Side-chain changes in a nanobody designed against a PRC-barrel protein

The target is a PRC-barrel domain-containing protein from an Actinomycetes bacterium, or possibly one domain of that protein.

Target sequence: MRSRPATELLRLPVRLRGIRLGRPIDLLLDPVEWRALGFVVHCGDEGSRFLVFAAADLLEDAIDVSSVLLLLEDVGFYRDRSRSLRDLLGDELRDLLVGPDGSIEALVVERDGVVQRIDPTGVPVEPEHVSTA

Starting nanobody sequence: QVQLQESGGGLVQAGGSLRLSCAASGSFFILMDYGWYRQAPGKEREFVAAISWNGRTKYADSVKGRFTISRDNAKNTVYLQMNSLKPEDTAVYYCAVIVGGVTSAKYWGQGTQVTVSS

Structure prediction before any mutation:
């Protein structure tokens, strides 16, 4: 399975057997090991739930779960122990590339109009094709 | 794992200036918050300054207006510019990663000695 932009994952519905249960509104990251912990999922009137990354089946068009029981109620517990992707994204950090196992394989950053892919050590791996005049 | 290396300490006269550097390796530098802490002989380690991943800063009251923390994401380096130094600034200065709040620091460097003579 290929790595995927985190912002792409946040556009996918969360489903159980084709039935939409909610939408992801954030991806929570381990602040020490820099792995995806899971998704904060907005479930309409029921509020937010936490979906552990390993429990999600990442399809091209959806985030599938095998049971509603995988949507955990204690979102605050995970937020207190993590970094929020929504908080990290901004003028410099444009995206993260997330591997199928939850590893953060690269950062996508913009500096001086140039979009770059940076590996875990902070060294540019391969630049995006963006001309800066 | 994150590794931090402080440098730039030394002996300086009161009223002088020093610039400390904290080089980070083995990490996603851009994503992390950093702090400077100091410990004088016989005292507890105390917070000096912090800088978040997005550039927001915080200072201990004792150093406000004299010290400036900054970061250079391209060089994976955090700086502490120390001006108007006083003998009470004498300490070993440590750089650390901040995980929760300024009281939750990890991955301490080895420290660099700053000595301010009167």
């Amino acid at each position: 399975m290929r790595s995927r932009p985190a912002t792409e994952l946040l556009r996918l519905p969360v489903r159980l057997r084709g039935i939409r249960l909610g939408r992801p509104i954030d991806l929570l990251l381990d602040p020490v090991e820099w792995r995806a912990l899971g998704f904060v999922v907005h479930c309409g009137d029921e509020g937010s739930r936490f979906l552990v990354f390993a429990a999600a089946d990442l399809l091209e068009d959806a985030i599938d779960v095998s049971s509603v029981l995988l949507l955990l109620e204690d979102v605050g517990f995970y937020r207190d122990r993590s970094r929020s992707l929504r908080d990290l994204l901004g003028d410099e950090l444009r995206d993260l590339l997330v591997g199928p196992d939850g590893s953060i394989e690269a950062l996508v950053v913009e500096r001086d109009g140039v979009v770059q892919r940076i590996d875990p050590t902070g060294v540019p791996v391969e630049p995006e094709h963006v001309s800066t005049a | 794992q994150v590794q931090l290396q402080e440098s730039g300490g030394g002996l300086v006269q009161a009223g002088g200036s020093l610039r400390l550097s904290c080089a980070a390796s083995g990490s996603f530098f851009i994503l992390m918050d950093y702090g400077w802490y100091r410990q004088a002989p016989g005292k507890e380690r105390e917070f000096v300054a912090a800088i978040s991943w997005n550039g927001r800063t915080k200072y201990a009251d004792s150093v406000k207006g004299r010290f400036t923390i900054s970061r250079d994401n391209a060089k994976n380096t955090v700086y502490l510019q120390m001006n108007s130094l006083k003998p009470e600034d004498t300490a070993v200065y440590y750089c650390a990663v901040i995980v929760g709040g300024v009281t939750s620091a990890k991955y301490w460097g080895q420290g660099t000695q700053v000595t301010v003579s009167s």

All structures and effects on binding described here are computed, not measured.

The first trial makes L31F in CDR1 of the nanobody, a mutation predicted to impair binding severely. In the starting design, L31 rests against target W34, L88 and L107, and its backbone forms a hydrogen bond with target R83. With phenylalanine there, the nanobody cannot be placed reliably on the target. Both side chains are hydrophobic, so the likely difficulty is the size and shape of the ring. The starting design remains the parent, the best design so far and the one on which the next mutation is made.

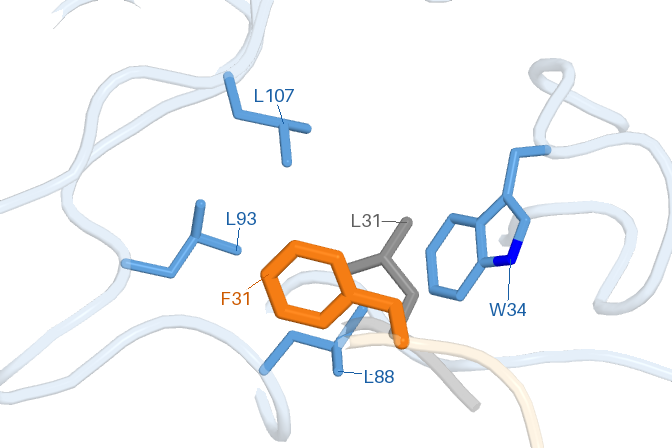
Nanobody L31F is shown with the old side chain in gray, the new one in orange, and target W34, L88, L93 and L107 in blue. Throughout, dashed lines are the polar contacts of just the one model drawn; the text counts only contacts that most of the models share.

The second trial combines M32Y in CDR1 with S104D in CDR3, and the pair comes out ahead in the prediction. Nanobody M32 simply lies against target W34. Tyrosine keeps that contact and adds hydrogen bonds to W34 and to the backbone of target V32, as suits a ring carrying a polar hydroxyl. Nanobody position 104 has no consistent contact as either serine or aspartate. The tyrosine is thus the more plausible source of the gain, although this trial cannot separate the two mutations. Both are carried forward.

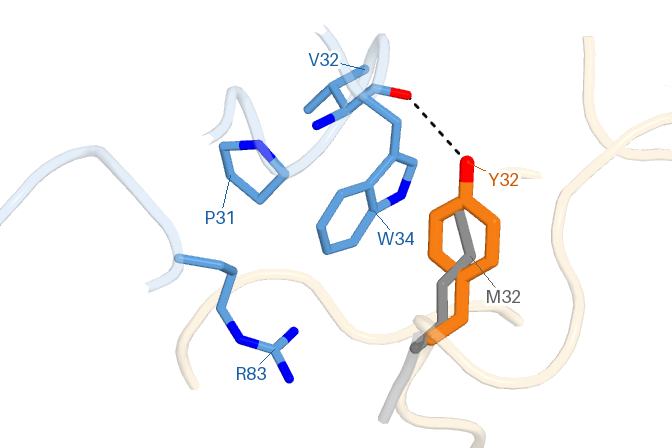
Nanobody M32Y is shown with target P31, V32, W34 and R83.

The third trial applies L31F to the new parent, and the variant falls far behind in the prediction. The parent's leucine still meets target W34, L88 and L107, whereas phenylalanine yields no dependable model of the complex. The tyrosine next door evidently does not compensate.

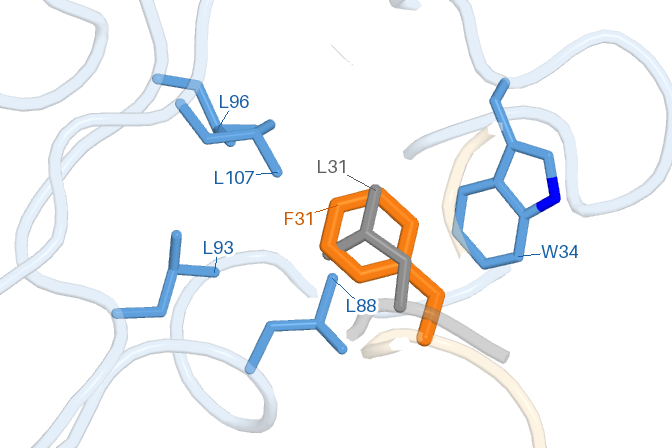
Nanobody L31F appears among target W34, L88, L93, L96 and L107.

In the fourth trial, Y32D is predicted to impair binding greatly. The parent's tyrosine engages target W34 and the backbone of target V32, but the aspartate variant has no trustworthy bound arrangement. Aspartate is short and charged, so it probably can neither cover the tryptophan ring nor reach the same hydrogen-bond partners. Y32 is retained.

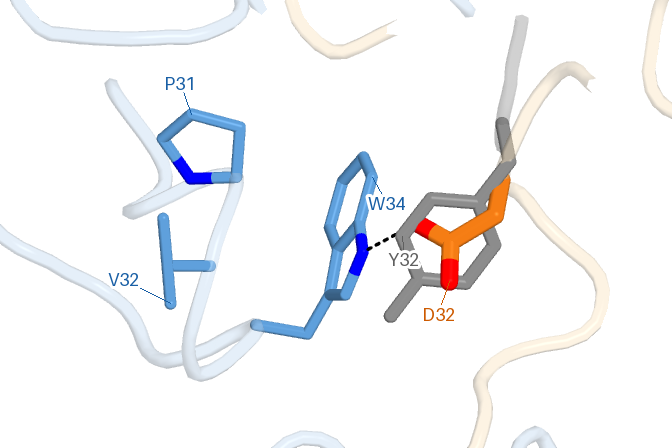
Nanobody Y32D is drawn beside target P31, V32 and W34.

The fifth trial, G26N in CDR1, leaves predicted binding about the same. The glycine forms a main-chain hydrogen bond with the backbone of target T121, while the asparagine only grazes target P120. Meanwhile, nanobody S27 gains hydrogen bonds to the backbones of target D119 and P120 and a contact with target G122. The loss and the gains may roughly cancel, and the parent stays as it is.

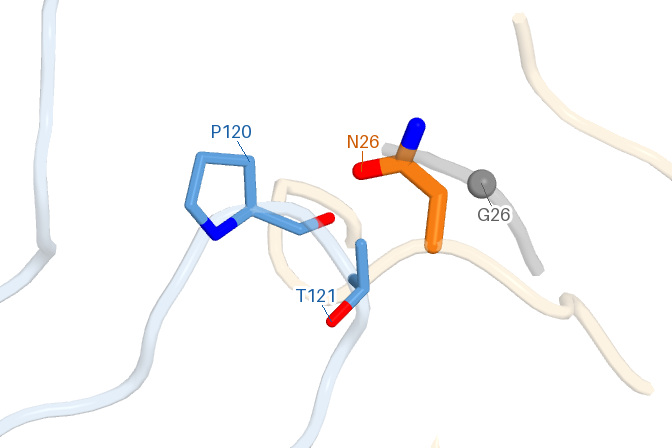
Nanobody G26N is shown near target P120 and T121.

With L31V, the sixth trial comes out behind in the prediction. Valine preserves the contacts with target W34 and L88 and the backbone hydrogen bond to target R83, but it no longer reaches target L107. Being one carbon shorter than leucine, it probably leaves part of this hydrophobic site unfilled. The parent keeps L31.

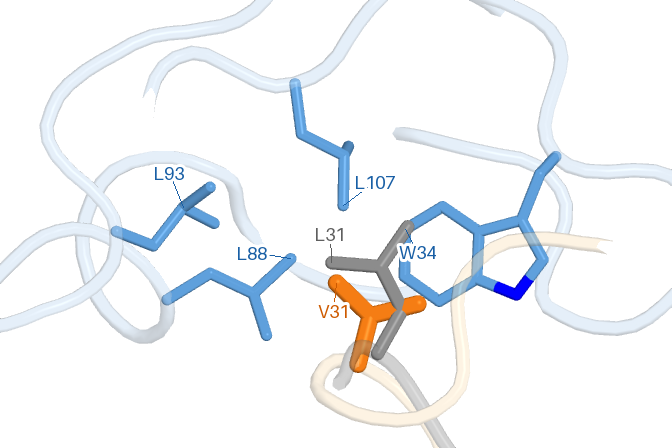
Nanobody L31V is drawn with target W34, L88, L93 and L107.

The seventh trial makes G26S and finishes about level with the parent in the prediction. The backbone hydrogen bond to target T121 disappears and the serine finds no lasting partner, but nanobody S27 gains a hydrogen bond to the backbone of target P120. As with asparagine, this part of the loop seems to trade one polar contact for another at little cost. The mutation is not adopted.

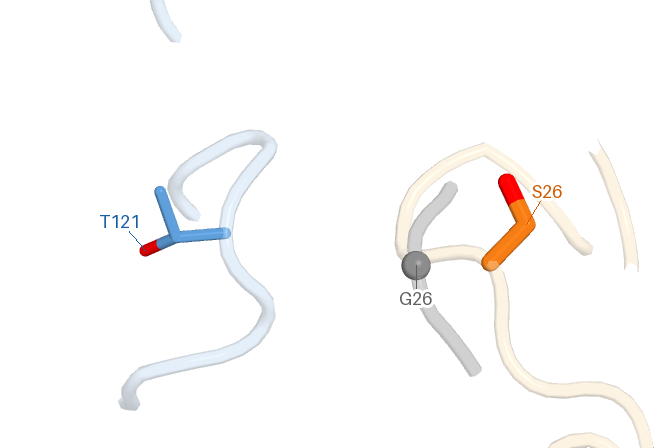
Nanobody G26S appears alongside target T121.

In the eighth trial, the CDR1 mutation F28L is predicted to impair binding. The parent's phenylalanine spreads across target I104, A106, L107, D119 and P120. Leucine keeps L107 and P120 and picks up target W34, but loses the others. This suggests that the broad aromatic ring covers the largely nonpolar patch better than a smaller, branched side chain does. F28 stays.

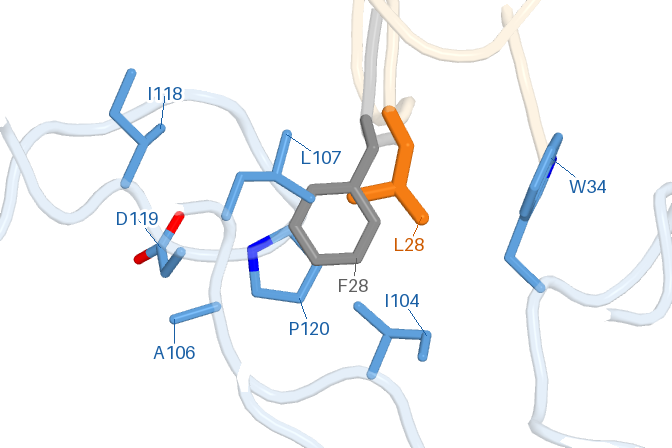
Nanobody F28L is shown with target W34, I104, A106, L107, I118, D119 and P120.

The ninth trial introduces I30L, also in CDR1, and is predicted to improve binding. Isoleucine and leucine both sit against target L93 and L107, and elsewhere nanobody L31 loses its contact with target L88. The contacts therefore do not explain the gain, though moving the branch point away from the backbone may ease the fit. The I30L variant becomes the parent.

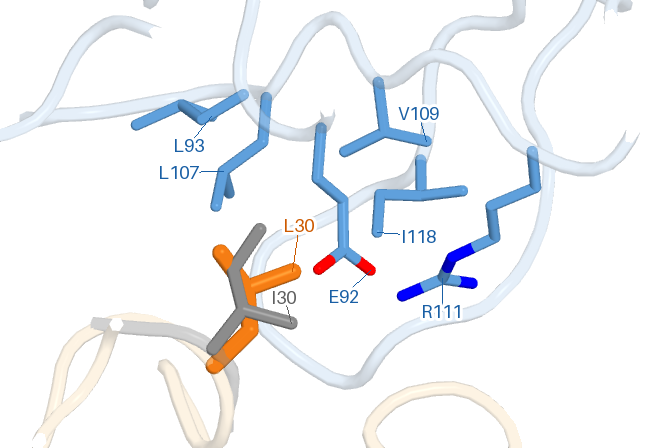
Nanobody I30L is drawn among target E92, L93, L107, V109, R111 and I118.

The tenth trial makes L31F beside the new L30, and it comes out far behind in the prediction. In this parent, L31 touches target W34 and L107, and replacing it with phenylalanine once more leaves the placement of the nanobody uncertain. The same result in three parents points to a poor fit of the ring at this site. The mutation is discarded.

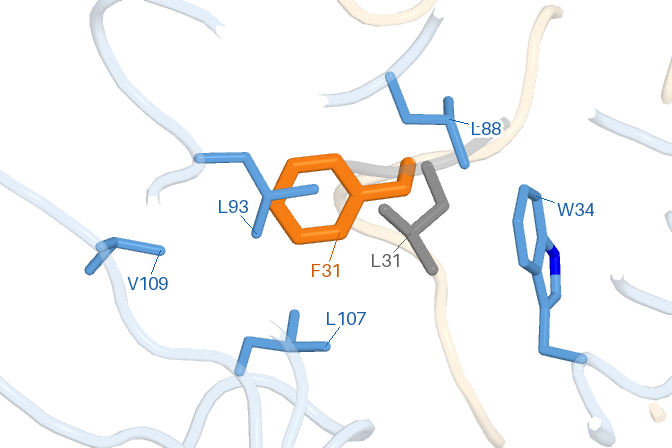
Nanobody L31F is shown beside target W34, L88, L93, L107 and V109.

Y32M, in the eleventh trial, restores the original methionine and is predicted to impair binding sharply. Methionine still leans on target W34 but loses the hydrogen bonds to that residue and to the backbone of target V32. Nanobody F28 also loses its backbone hydrogen bond with target P120, and framework residue N73 its contact with target E92. Nanobody L31 regains target L88 and nanobody D33 forms a salt bridge with target R83, without making up the deficit. Because D104 remains in the nanobody, this trial isolates the value of the tyrosine, which probably lies in combining packing with hydrogen bonding. Y32 is kept.

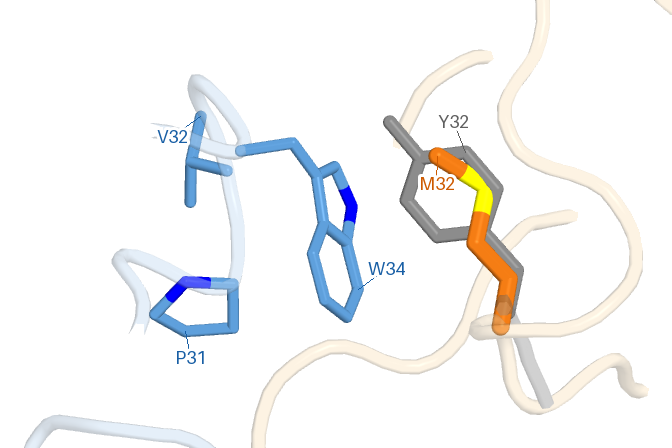
Nanobody Y32M appears with target P31, V32 and W34.

The twelfth trial places G100L in CDR3, and the variant comes out ahead in the prediction. Glycine has no persistent contact, whereas leucine reaches target P31 and R81. A proline ring and the aliphatic stem of an arginine both offer nonpolar surface, and covering it may account for the gain. The salt bridge from nanobody D33 to target R83 also appears, while nanobody L30 and N73 lose their packing with target L93 and E92, respectively. G100L joins the parent.

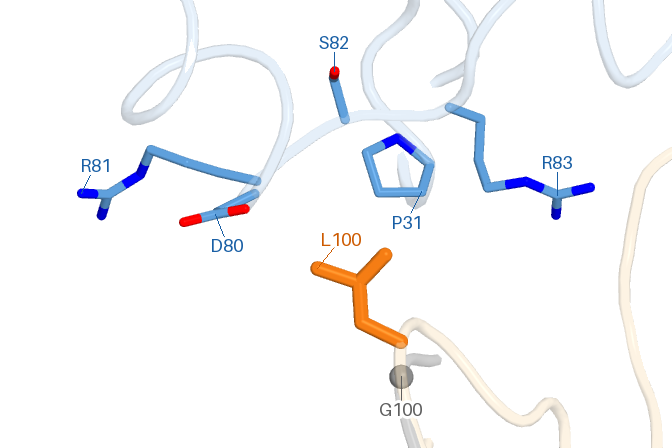
Nanobody G100L is drawn with target P31, D80, R81, S82 and R83.

In the thirteenth trial, K106L in CDR3 is predicted to impair binding. Lysine and leucine both contact target V32, so the more hydrophobic residue finds no new partner. Nanobody W53 gains a hydrogen bond to the backbone of target D87, but nanobody L100 loses target R81. That loss may contribute, although the contacts give no clear cause. The parent is unchanged.

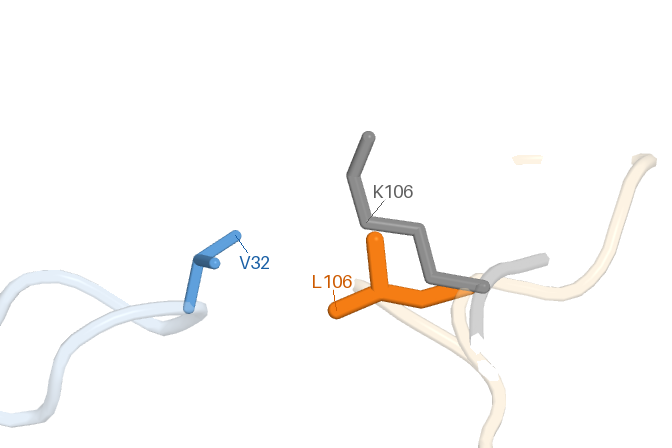
Nanobody K106L is shown next to target V32.

The fourteenth trial pairs W53Y in CDR2 with V99R in CDR3 and lands far behind in the prediction. Like the tryptophan, Y53 lies against target R83, D87 and L88, and it adds a hydrogen bond to the D87 backbone. Nanobody V99 touches target P31 and V32, but arginine keeps only V32, and nanobody K106 loses its own contact with that residue. A long, charged side chain may suit this nonpolar spot poorly, or the smaller ring at position 53 may cover less surface. Neither mutation can be blamed individually, and neither is kept.

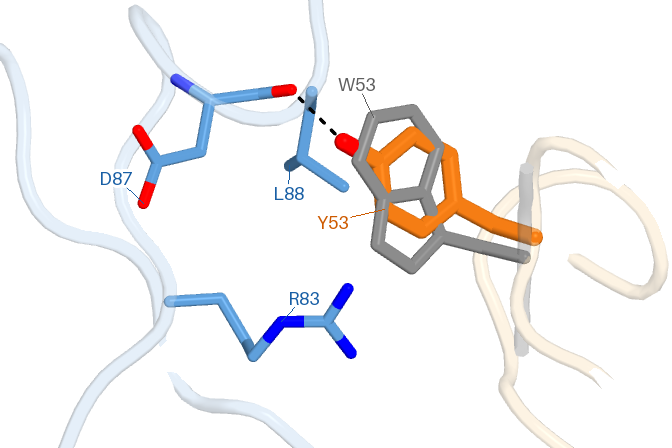
Nanobody W53Y appears beside target R83, D87 and L88.

The fifteenth trial makes L31I, which is predicted to impair binding by a wide margin. Isoleucine retains leucine's contacts with target W34 and L107 and adds target L88 and a backbone hydrogen bond to target R83. Its neighbours in CDR1 fare less well: F28 loses its backbone hydrogen bond with target P120, L30 exchanges target L107 for E92, and Y32 loses its hydrogen bond to the backbone of target V32. Branching close to the main chain may shift the loop, so that local gains cost more elsewhere. L31 is retained.

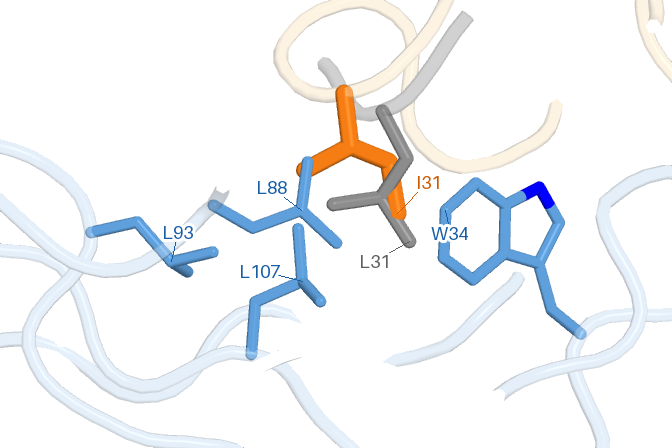
Nanobody L31I is drawn among target W34, L88, L93 and L107.

The best design overall is that of the twelfth trial, carrying I30L, M32Y, G100L and S104D. It comes out far ahead of the starting nanobody in the prediction, and its interface is modelled with confidence.

Final nanobody sequence: QVQLQESGGGLVQAGGSLRLSCAASGSFFLLYDYGWYRQAPGKEREFVAAISWNGRTKYADSVKGRFTISRDNAKNTVYLQMNSLKPEDTAVYYCAVIVLGVTDAKYWGQGTQVTVSS

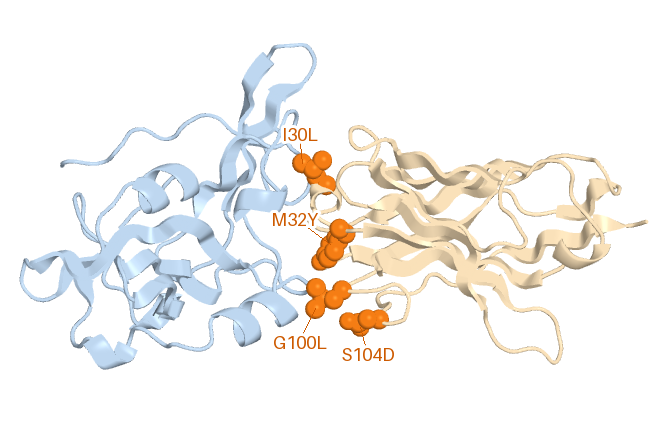
The final complex is shown with the target in pale blue, the nanobody in pale orange, and the side chains that differ from the start as orange spheres.

Against this target, the predictions favor a binder whose CDR1 closely fits the hydrophobic surface around target W34 and L107. On the nanobody, that means an aromatic phenylalanine at 28, leucines at 30 and 31, and a tyrosine at 32 that both meets target W34 and hydrogen-bonds to the backbone of target V32. In CDR3 they favor a leucine at 100, reaching target P31 and R81, beside the small nonpolar V99. The best design also has nanobody W53 across target R83, D87 and L88, and nanobody D33 and N73 in polar contact with target R83 and E92, respectively, although no trial isolates these residues or V99.

Nanobody position 26 accepts asparagine or serine with little predicted effect, and the separate value of D104 is unknown. The predictions disfavor an aromatic or beta-branched residue at 31, methionine or aspartate at 32, leucine at 28 or 106, and W53Y together with V99R. Hydrophobic character alone is not enough: the favored side chains cover the target's nonpolar surface while preserving the hydrogen bonds between CDR1 and the target backbone.